Reading a minibinder's interface with a LysM domain

A tryptophan on a helix of the target meets both helices of the binder at once, with two tyrosines, another tryptophan and a loop aspartate nearby. The target is a LysM domain-containing protein from Candidatus Gottesmanbacteria, and its partner is a 65-residue minibinder. Structures and outcomes here are computed rather than measured, with each change in binding reflecting how a structure prediction model scores that mutant's interface.

Target sequence: MTFEEQKPDEAKVELPATYTVLENDSLWKIAEKFYGSGYNWVSIVSANKIKNSDKIAVGQTLTIPKAEVIRPESEKVLSTSTQVEKTYTVVTGDYLWKIALKEYGDGYAWTKIANANNLKNPDLIYPGTILKLPN

Starting binder: SPERDERRRRLMLRSIRAMRRRYLRAVEANEGGDPEREAEIRELLATLLMIMREYREFVRRMRNR

This is the structural model for those sequences.
């Protein structure tokens, strides 16, 4: 047995959802429940237009939006949504499968790259081409 | 679910077709036999063969259900 494996059942949570605040809840704990990451509390605040982000009341109903999981180690600190999509500059010897494997850990994700860049012929990428890498 | 399995099967086929086109284009472009190009071609072929093996195994599992 190695390490860093922990694939529990959290994927069963369907979003968007509605949640009623319970005693001793916090936005952080609620975000952990629905997203697997407390950092997604910012998503809840945005969807509910919460003015005082640390003041939620027992019995308050919150909308839990569908949102991408936020993790600090990805360098995606609370995105102020500068709309910075990662880009990749194609080098000699590249092909979409290889790029997808390198950038996403999954070569089958090449279709996400092709779609995001509207590539009609995905086998025709050339060194120097700048590709959008979607989330 | 059967729908998720069918989406996966189609993705594998699309991947095979795209990789095959890339491989054939690379072979066609390397009629001069450049050794660096040959190494790239071998990598492309290895990837293509891997995906084809995964597809064959996936389809075999679907048939045995």
């Amino acid at each position: 047995m190695t390490f860093e494996e922990q694939k529990p059942d959290e994927a069963k949570v369907e979003l968007p959802a509605t949640y009623t605040v319970l005693e001793n809840d916090s936005l952080w704990k609620i975000a952990e429940k629905f997203y697997g990451s407390g950092y997604n509390w910012v998503s809840i605040v945005s969807a509910n237009k919460i003015k005082n982000s640390d003041k939620i009341a027992v019995g308050q109903t919150l909308t839990i939006p569908k949102a991408e999981v936020i993790r600090p180690e990805s360098e995606k600190v609370l995105s102020t949504s500068t709309q910075v999509e990662k880009t990749y500059t194609v080098v000699t010897g590249d092909y979409l499968w290889k790029i997808a494997l390198k950038e996403y850990g999954d070569g089958y994700a090449w279709t996400k790259i092709a779609n995001a860049n509207n590539l009609k012929n995905p086998d025709l990428i050339y060194p120097g081409t700048i590709l959008k890498l979607p989330n | 679910s059967p729908e998720r399995d069918e989406r996966r099967r189609r993705l594998m086929l699309r991947s095979i077709r795209a990789m095959r086109r890339r491989y054939l284009r690379a072979v066609e472009a390397n009629e001069g036999g450049d050794p660096e190009r040959e190494a790239e071609i071998r990598e492309l072929l290895a990837t293509l063969l891997m995906i084809m093996r995964e597809y064959r195994e996936f389809v075999r599992r679907m048939r045995n259900r």

Every substitution is in the binder. Each mutant is made from and compared with the reference, the best design so far, which is initially the starting binder.

We begin with S15M. Ser15, in the binder's first helix, sits against the target's Trp97, Tyr108 and Trp110 and hydrogen-bonds to Trp110. The mutant ranks far worse. It cannot be placed reliably on the target, perhaps because methionine needs more room than these rings allow and lacks serine's hydroxyl.

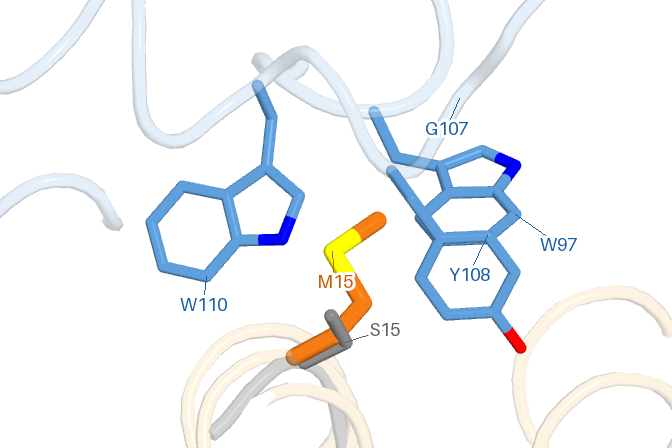
S15M laid onto the reference pose, with the old side chain gray, the new one orange, and target Trp97, Gly107, Tyr108 and Trp110 blue. Only one of the repeated predictions is pictured each time, with dashes for its possible hydrogen bonds; the text counts only contacts that most of the models share.

T47F alters the second helix, where Thr47 hydrogen-bonds to target Tyr95 and touches Trp97. This mutant is predicted to bind far more weakly. No dependable arrangement emerges, and a phenyl ring may simply be too large here.

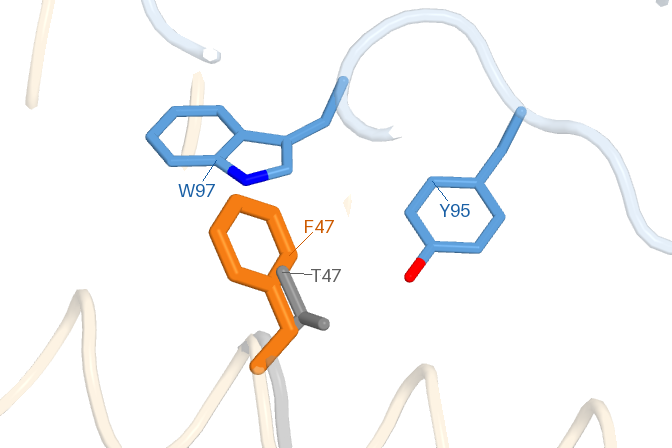
T47F on the reference pose, beside target Tyr95 and Trp97.

R8E reverses the charge of Arg8, which rests on target Tyr108. The result is inferior by the score. Its placement is uncertain, though glutamate plausibly covers a tyrosine ring less well than the long arginine does.

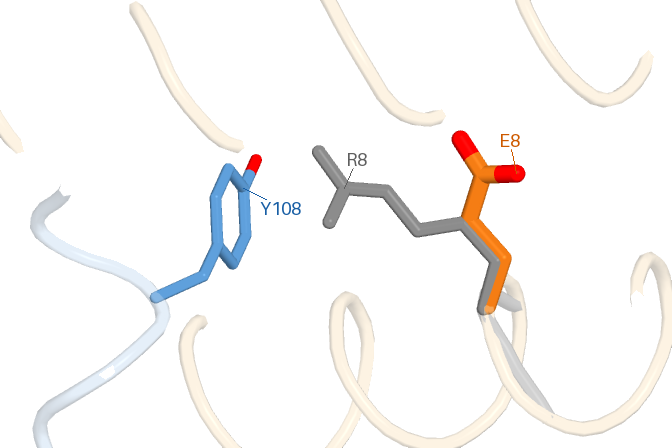
R8E on the reference pose, beside target Tyr108.

S15V/R25N replaces both Ser15, among the target's rings, and Arg25, which forms a salt bridge with target Asp123 and touches Leu124. The pair ranks far worse. The model finds no convincing complex. Valine adds bulk without a hydroxyl, and asparagine gives up charge and reach, so either could be responsible.

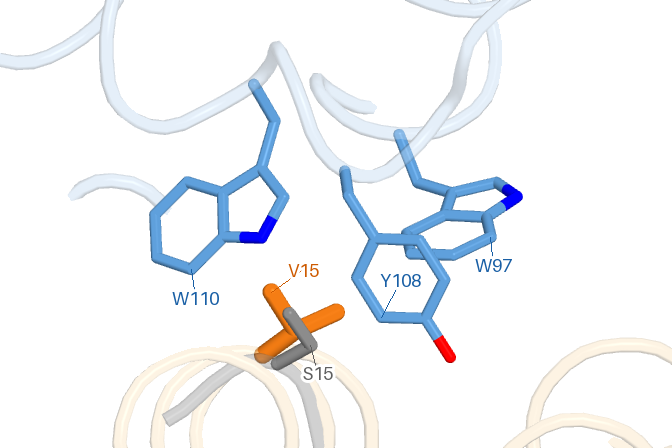
The S15V substitution on the reference pose, with target Trp97, Tyr108 and Trp110.

R37Y changes Arg37, a second-helix residue with no consistent target contact. The ranking is about the same, and the starting binder remains the reference. The binder shifts and its Glu43 gains a hydrogen bond to target Tyr95, but Tyr37 finds no partner, which probably explains the indifference.

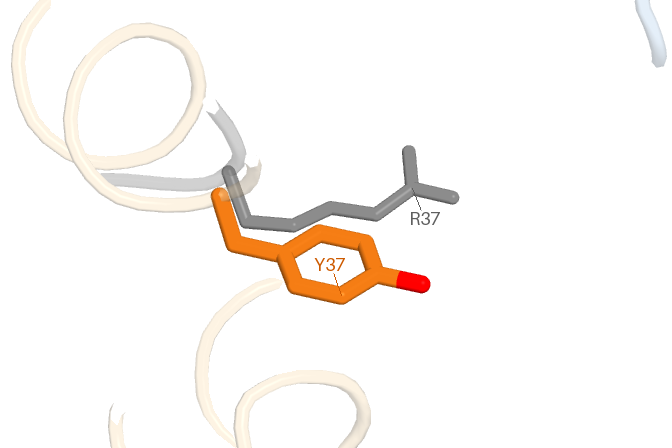
R37Y with the old binder laid onto the new pose, and no target residue close enough to draw.

R22I replaces Arg22, which hydrogen-bonds to the backbone of target Asp94 and lies against Tyr95 and Asp123. The mutant is expected to be a far stronger binder and becomes the reference. In a shifted pose, Ile22 touches target Asp123, while binder Ser15 loses its packing against Trp110 and Arg25 its salt bridge. These contacts do not explain the gain. Possibly a compact, nonpolar side chain lets the helix settle more comfortably.

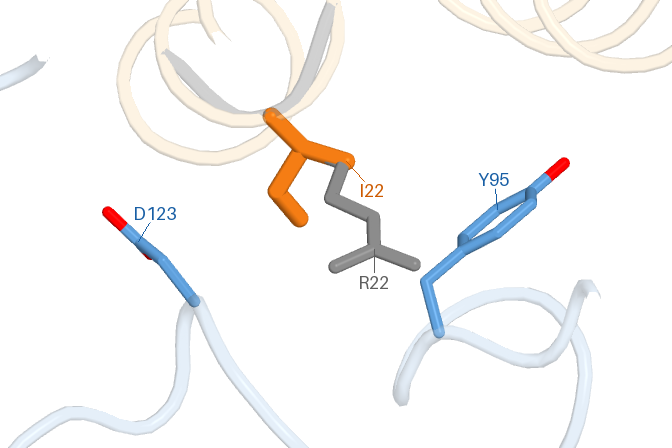
R22I on the new pose, with target Tyr95 and Asp123.

I22R/I51M restores arginine in place of Ile22, next to target Asp123, and changes Ile51, which touches target Trp97 and Tyr108. It is far inferior by the score. Its docking is unresolved. Undoing the previous gain could be enough to account for this, so methionine's part is unknown.

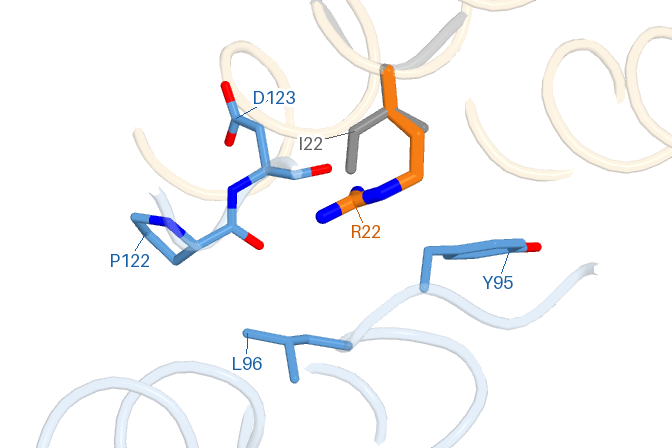
The I22R substitution on the reference pose, with target Tyr95, Leu96, Pro122 and Asp123.

A18H enlarges Ala18, whose methyl group touches target Trp110. This mutant is predicted to bind more tightly and is carried forward. His18 keeps that contact and hydrogen-bonds to target Asp123. As the pose adjusts, binder Arg25 gains a hydrogen bond to the Asp123 backbone, while Glu43 loses its salt bridge to target Lys98 and Thr47 its hydrogen bond to target Tyr95. Histidine likely suits the spot because its polar ring can serve both an aromatic and an acidic neighbor.

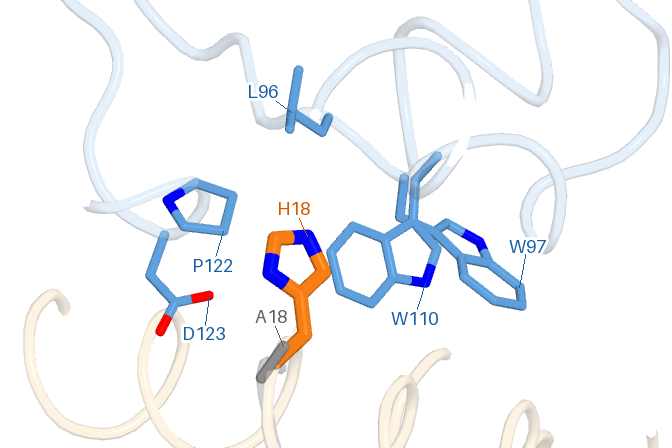
A18H with target Leu96, Trp97, Trp110, Pro122 and Asp123.

R4E reverses the charge of Arg4, which has no lasting contact with the target. Predicted binding is essentially unchanged, and the reference stands. Glu4 also stays clear of the target, so its charge presumably matters little.

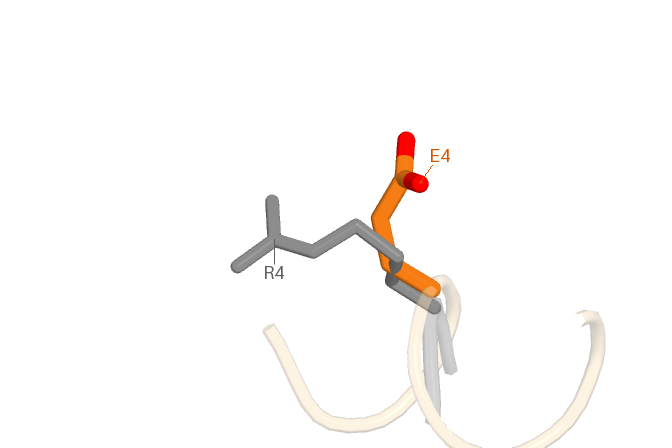
R4E on the new pose, with no target residue near enough to show.

L44P/T47I changes Leu44, which lies on target Tyr95, and Thr47, which now touches only Trp97. The combination is superior by the score and becomes the reference. Pro44 only grazes Tyr95, but Ile47 covers both rings, and binder Glu43 gains a hydrogen bond to Tyr95 and recovers its salt bridge with target Lys98. Isoleucine may supply nonpolar surface without phenylalanine's bulk, while proline, which usually strains a helix, may alter the local geometry. Neither substitution can be credited separately.

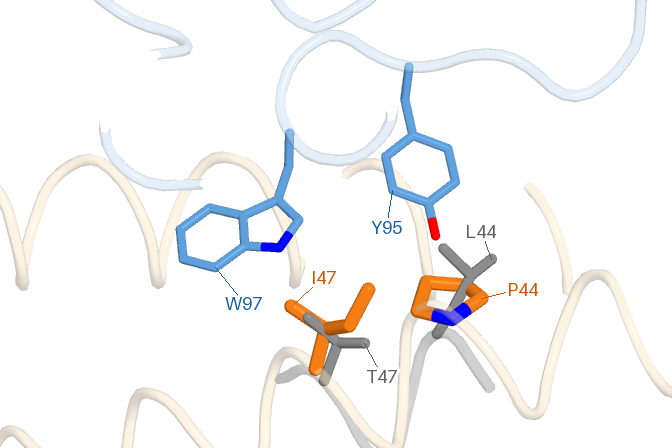
L44P/T47I on the new pose, with target Tyr95 and Trp97.

R25K keeps the charge of Arg25, which hydrogen-bonds to the backbone of target Asp123 and touches Leu124. It ranks about level with the reference and is not kept. Lysine preserves the hydrogen bond but loses the leucine contact, suggesting that this packing contributes little.

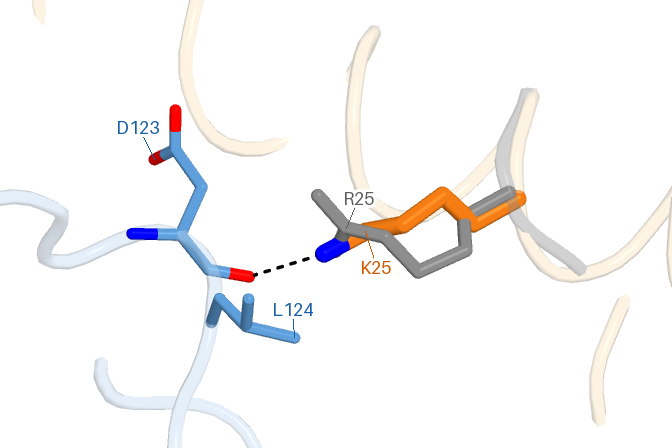
R25K with target Asp123 and Leu124.

S15F puts a ring in place of Ser15, which still touches target Trp97 and Tyr108 and hydrogen-bonds to Trp110. The mutant is expected to be a far weaker binder. It has no trustworthy pose. Aromatic neighbors can welcome another ring, but here there seems to be no space for one.

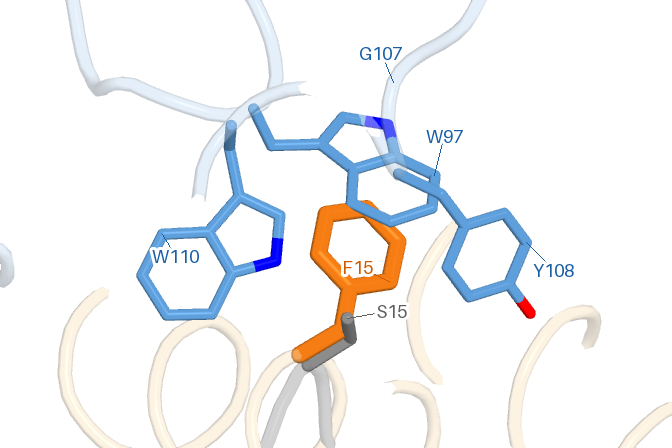
S15F on the reference pose, with target Trp97, Gly107, Tyr108 and Trp110.

L11F replaces Leu11, which leans on target Tyr108 and Thr111. It ranks far worse. Phe11 touches the same residues, but binder Met12 loses contact with Tyr108, and Ser15 with target Trp97. The rigid ring may prop this stretch of helix away from the surface.

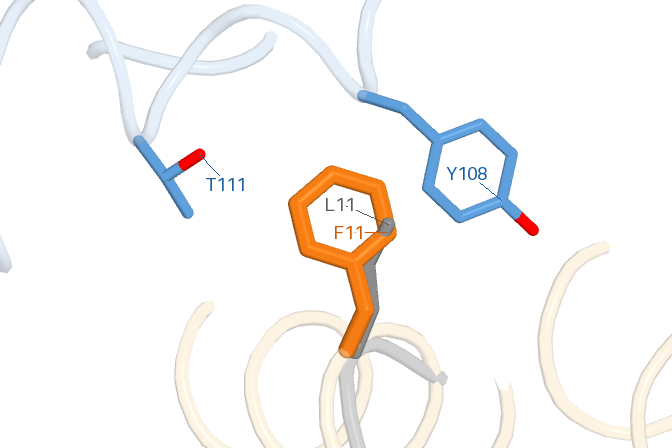
L11F on the new pose, with target Tyr108 and Thr111.

S15Q offers a longer polar side chain where Ser15 meets target Trp97, Tyr108 and Trp110. By the score, it is far inferior. The binder's placement is again doubtful. Since glutamine can form hydrogen bonds, polarity alone appears insufficient, and what all the replacements tried here share is greater size.

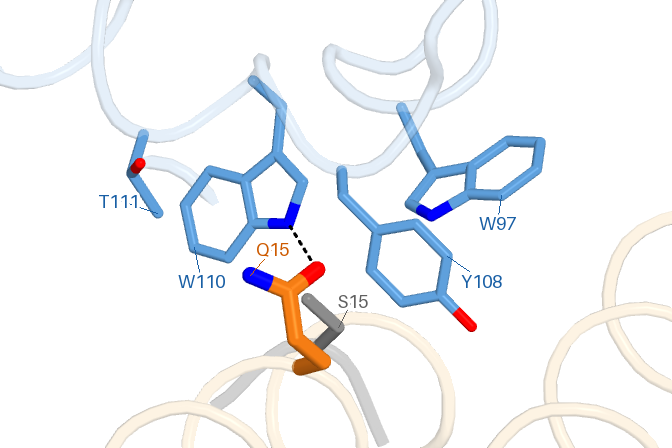
S15Q with target Trp97, Tyr108, Trp110 and Thr111.

I47Q/I51M changes Ile47, which spans target Tyr95 and Trp97, and Ile51, which spans target Trp97 and Tyr108. The mutant is predicted to bind more weakly. Each new residue keeps Trp97 but loses its tyrosine. Elsewhere in the binder, Ser15 regains packing on target Trp110, but Ile22 parts from Asp123, Met50 parts from Trp97, and Glu43 loses its hydrogen bond to Tyr95. Branched, nonpolar side chains may fit between these rings better than flexible ones, although the two effects cannot be separated.

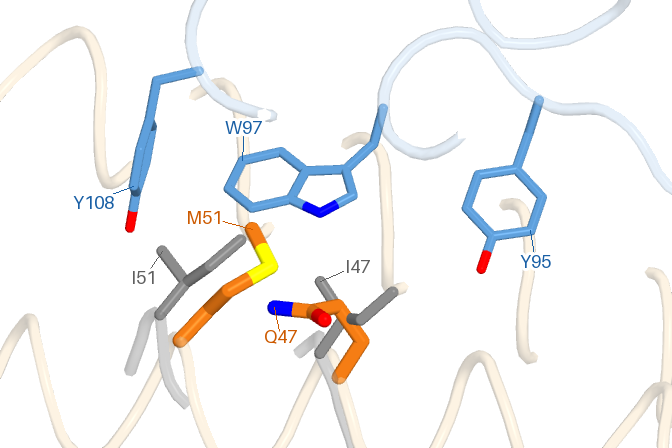
I47Q/I51M with target Tyr95, Trp97 and Tyr108.

H18R replaces His18, which in this reference rests on target Trp110 and hydrogen-bonds to Asp123 and the Trp97 backbone. The mutant ranks far worse. Arg18 touches target Trp110 and Pro122 and forms a salt bridge with Asp123, but the bond to Trp97 disappears, and binder Ile22 and Arg25 lose their hold on Asp123. The longer side chain probably makes its salt bridge at the expense of the surrounding fit.

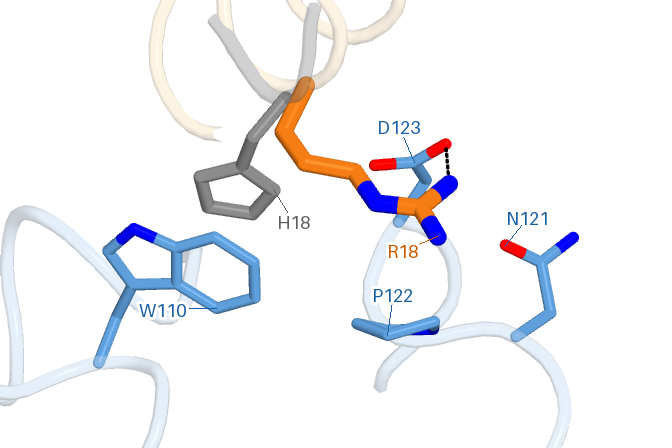
H18R on the new pose, with target Trp110, Asn121, Pro122 and Asp123.

The best design overall carries A18H/R22I/L44P/T47I. It ranks far better than the starting binder, and its interface is predicted with confidence.

Final binder: SPERDERRRRLMLRSIRHMRRIYLRAVEANEGGDPEREAEIREPLAILLMIMREYREFVRRMRNR

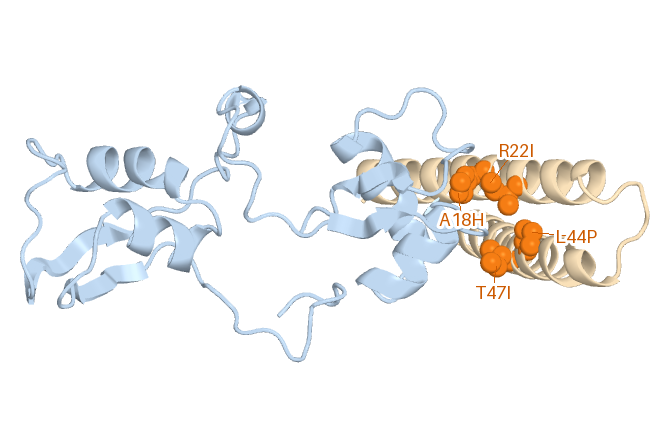
The final complex, with the target pale blue, the binder pale orange, and the side chains of A18H/R22I/L44P/T47I as orange spheres.

The predictions favor a binder that fits closely over the target's Tyr95, Trp97, Tyr108 and Trp110. On the binder's first helix, that means a small hydrogen-bonding serine at 15, leucine at 11, histidine at 18 to link target Trp110 and Asp123, and isoleucine rather than arginine at 22. On the second helix, they favor branched, nonpolar isoleucines at 47 and 51, though that evidence comes from paired substitutions, including the one that brings in Pro44.

Around this core, the binder's Met12, Met19 and Met50 add packing, Arg21 and Glu43 pair with target Asp123 and Lys98, and Glu54 hydrogen-bonds to target Tyr108, all modelled contacts untested by substitution. Position 25 accepts arginine or lysine, and positions 4 and 37 tolerate the changes tried. The predictions argue against enlarging Ser15, placing phenylalanine at 11 or 47, putting glutamate at 8, or using arginine at 18, even though it offers a salt bridge.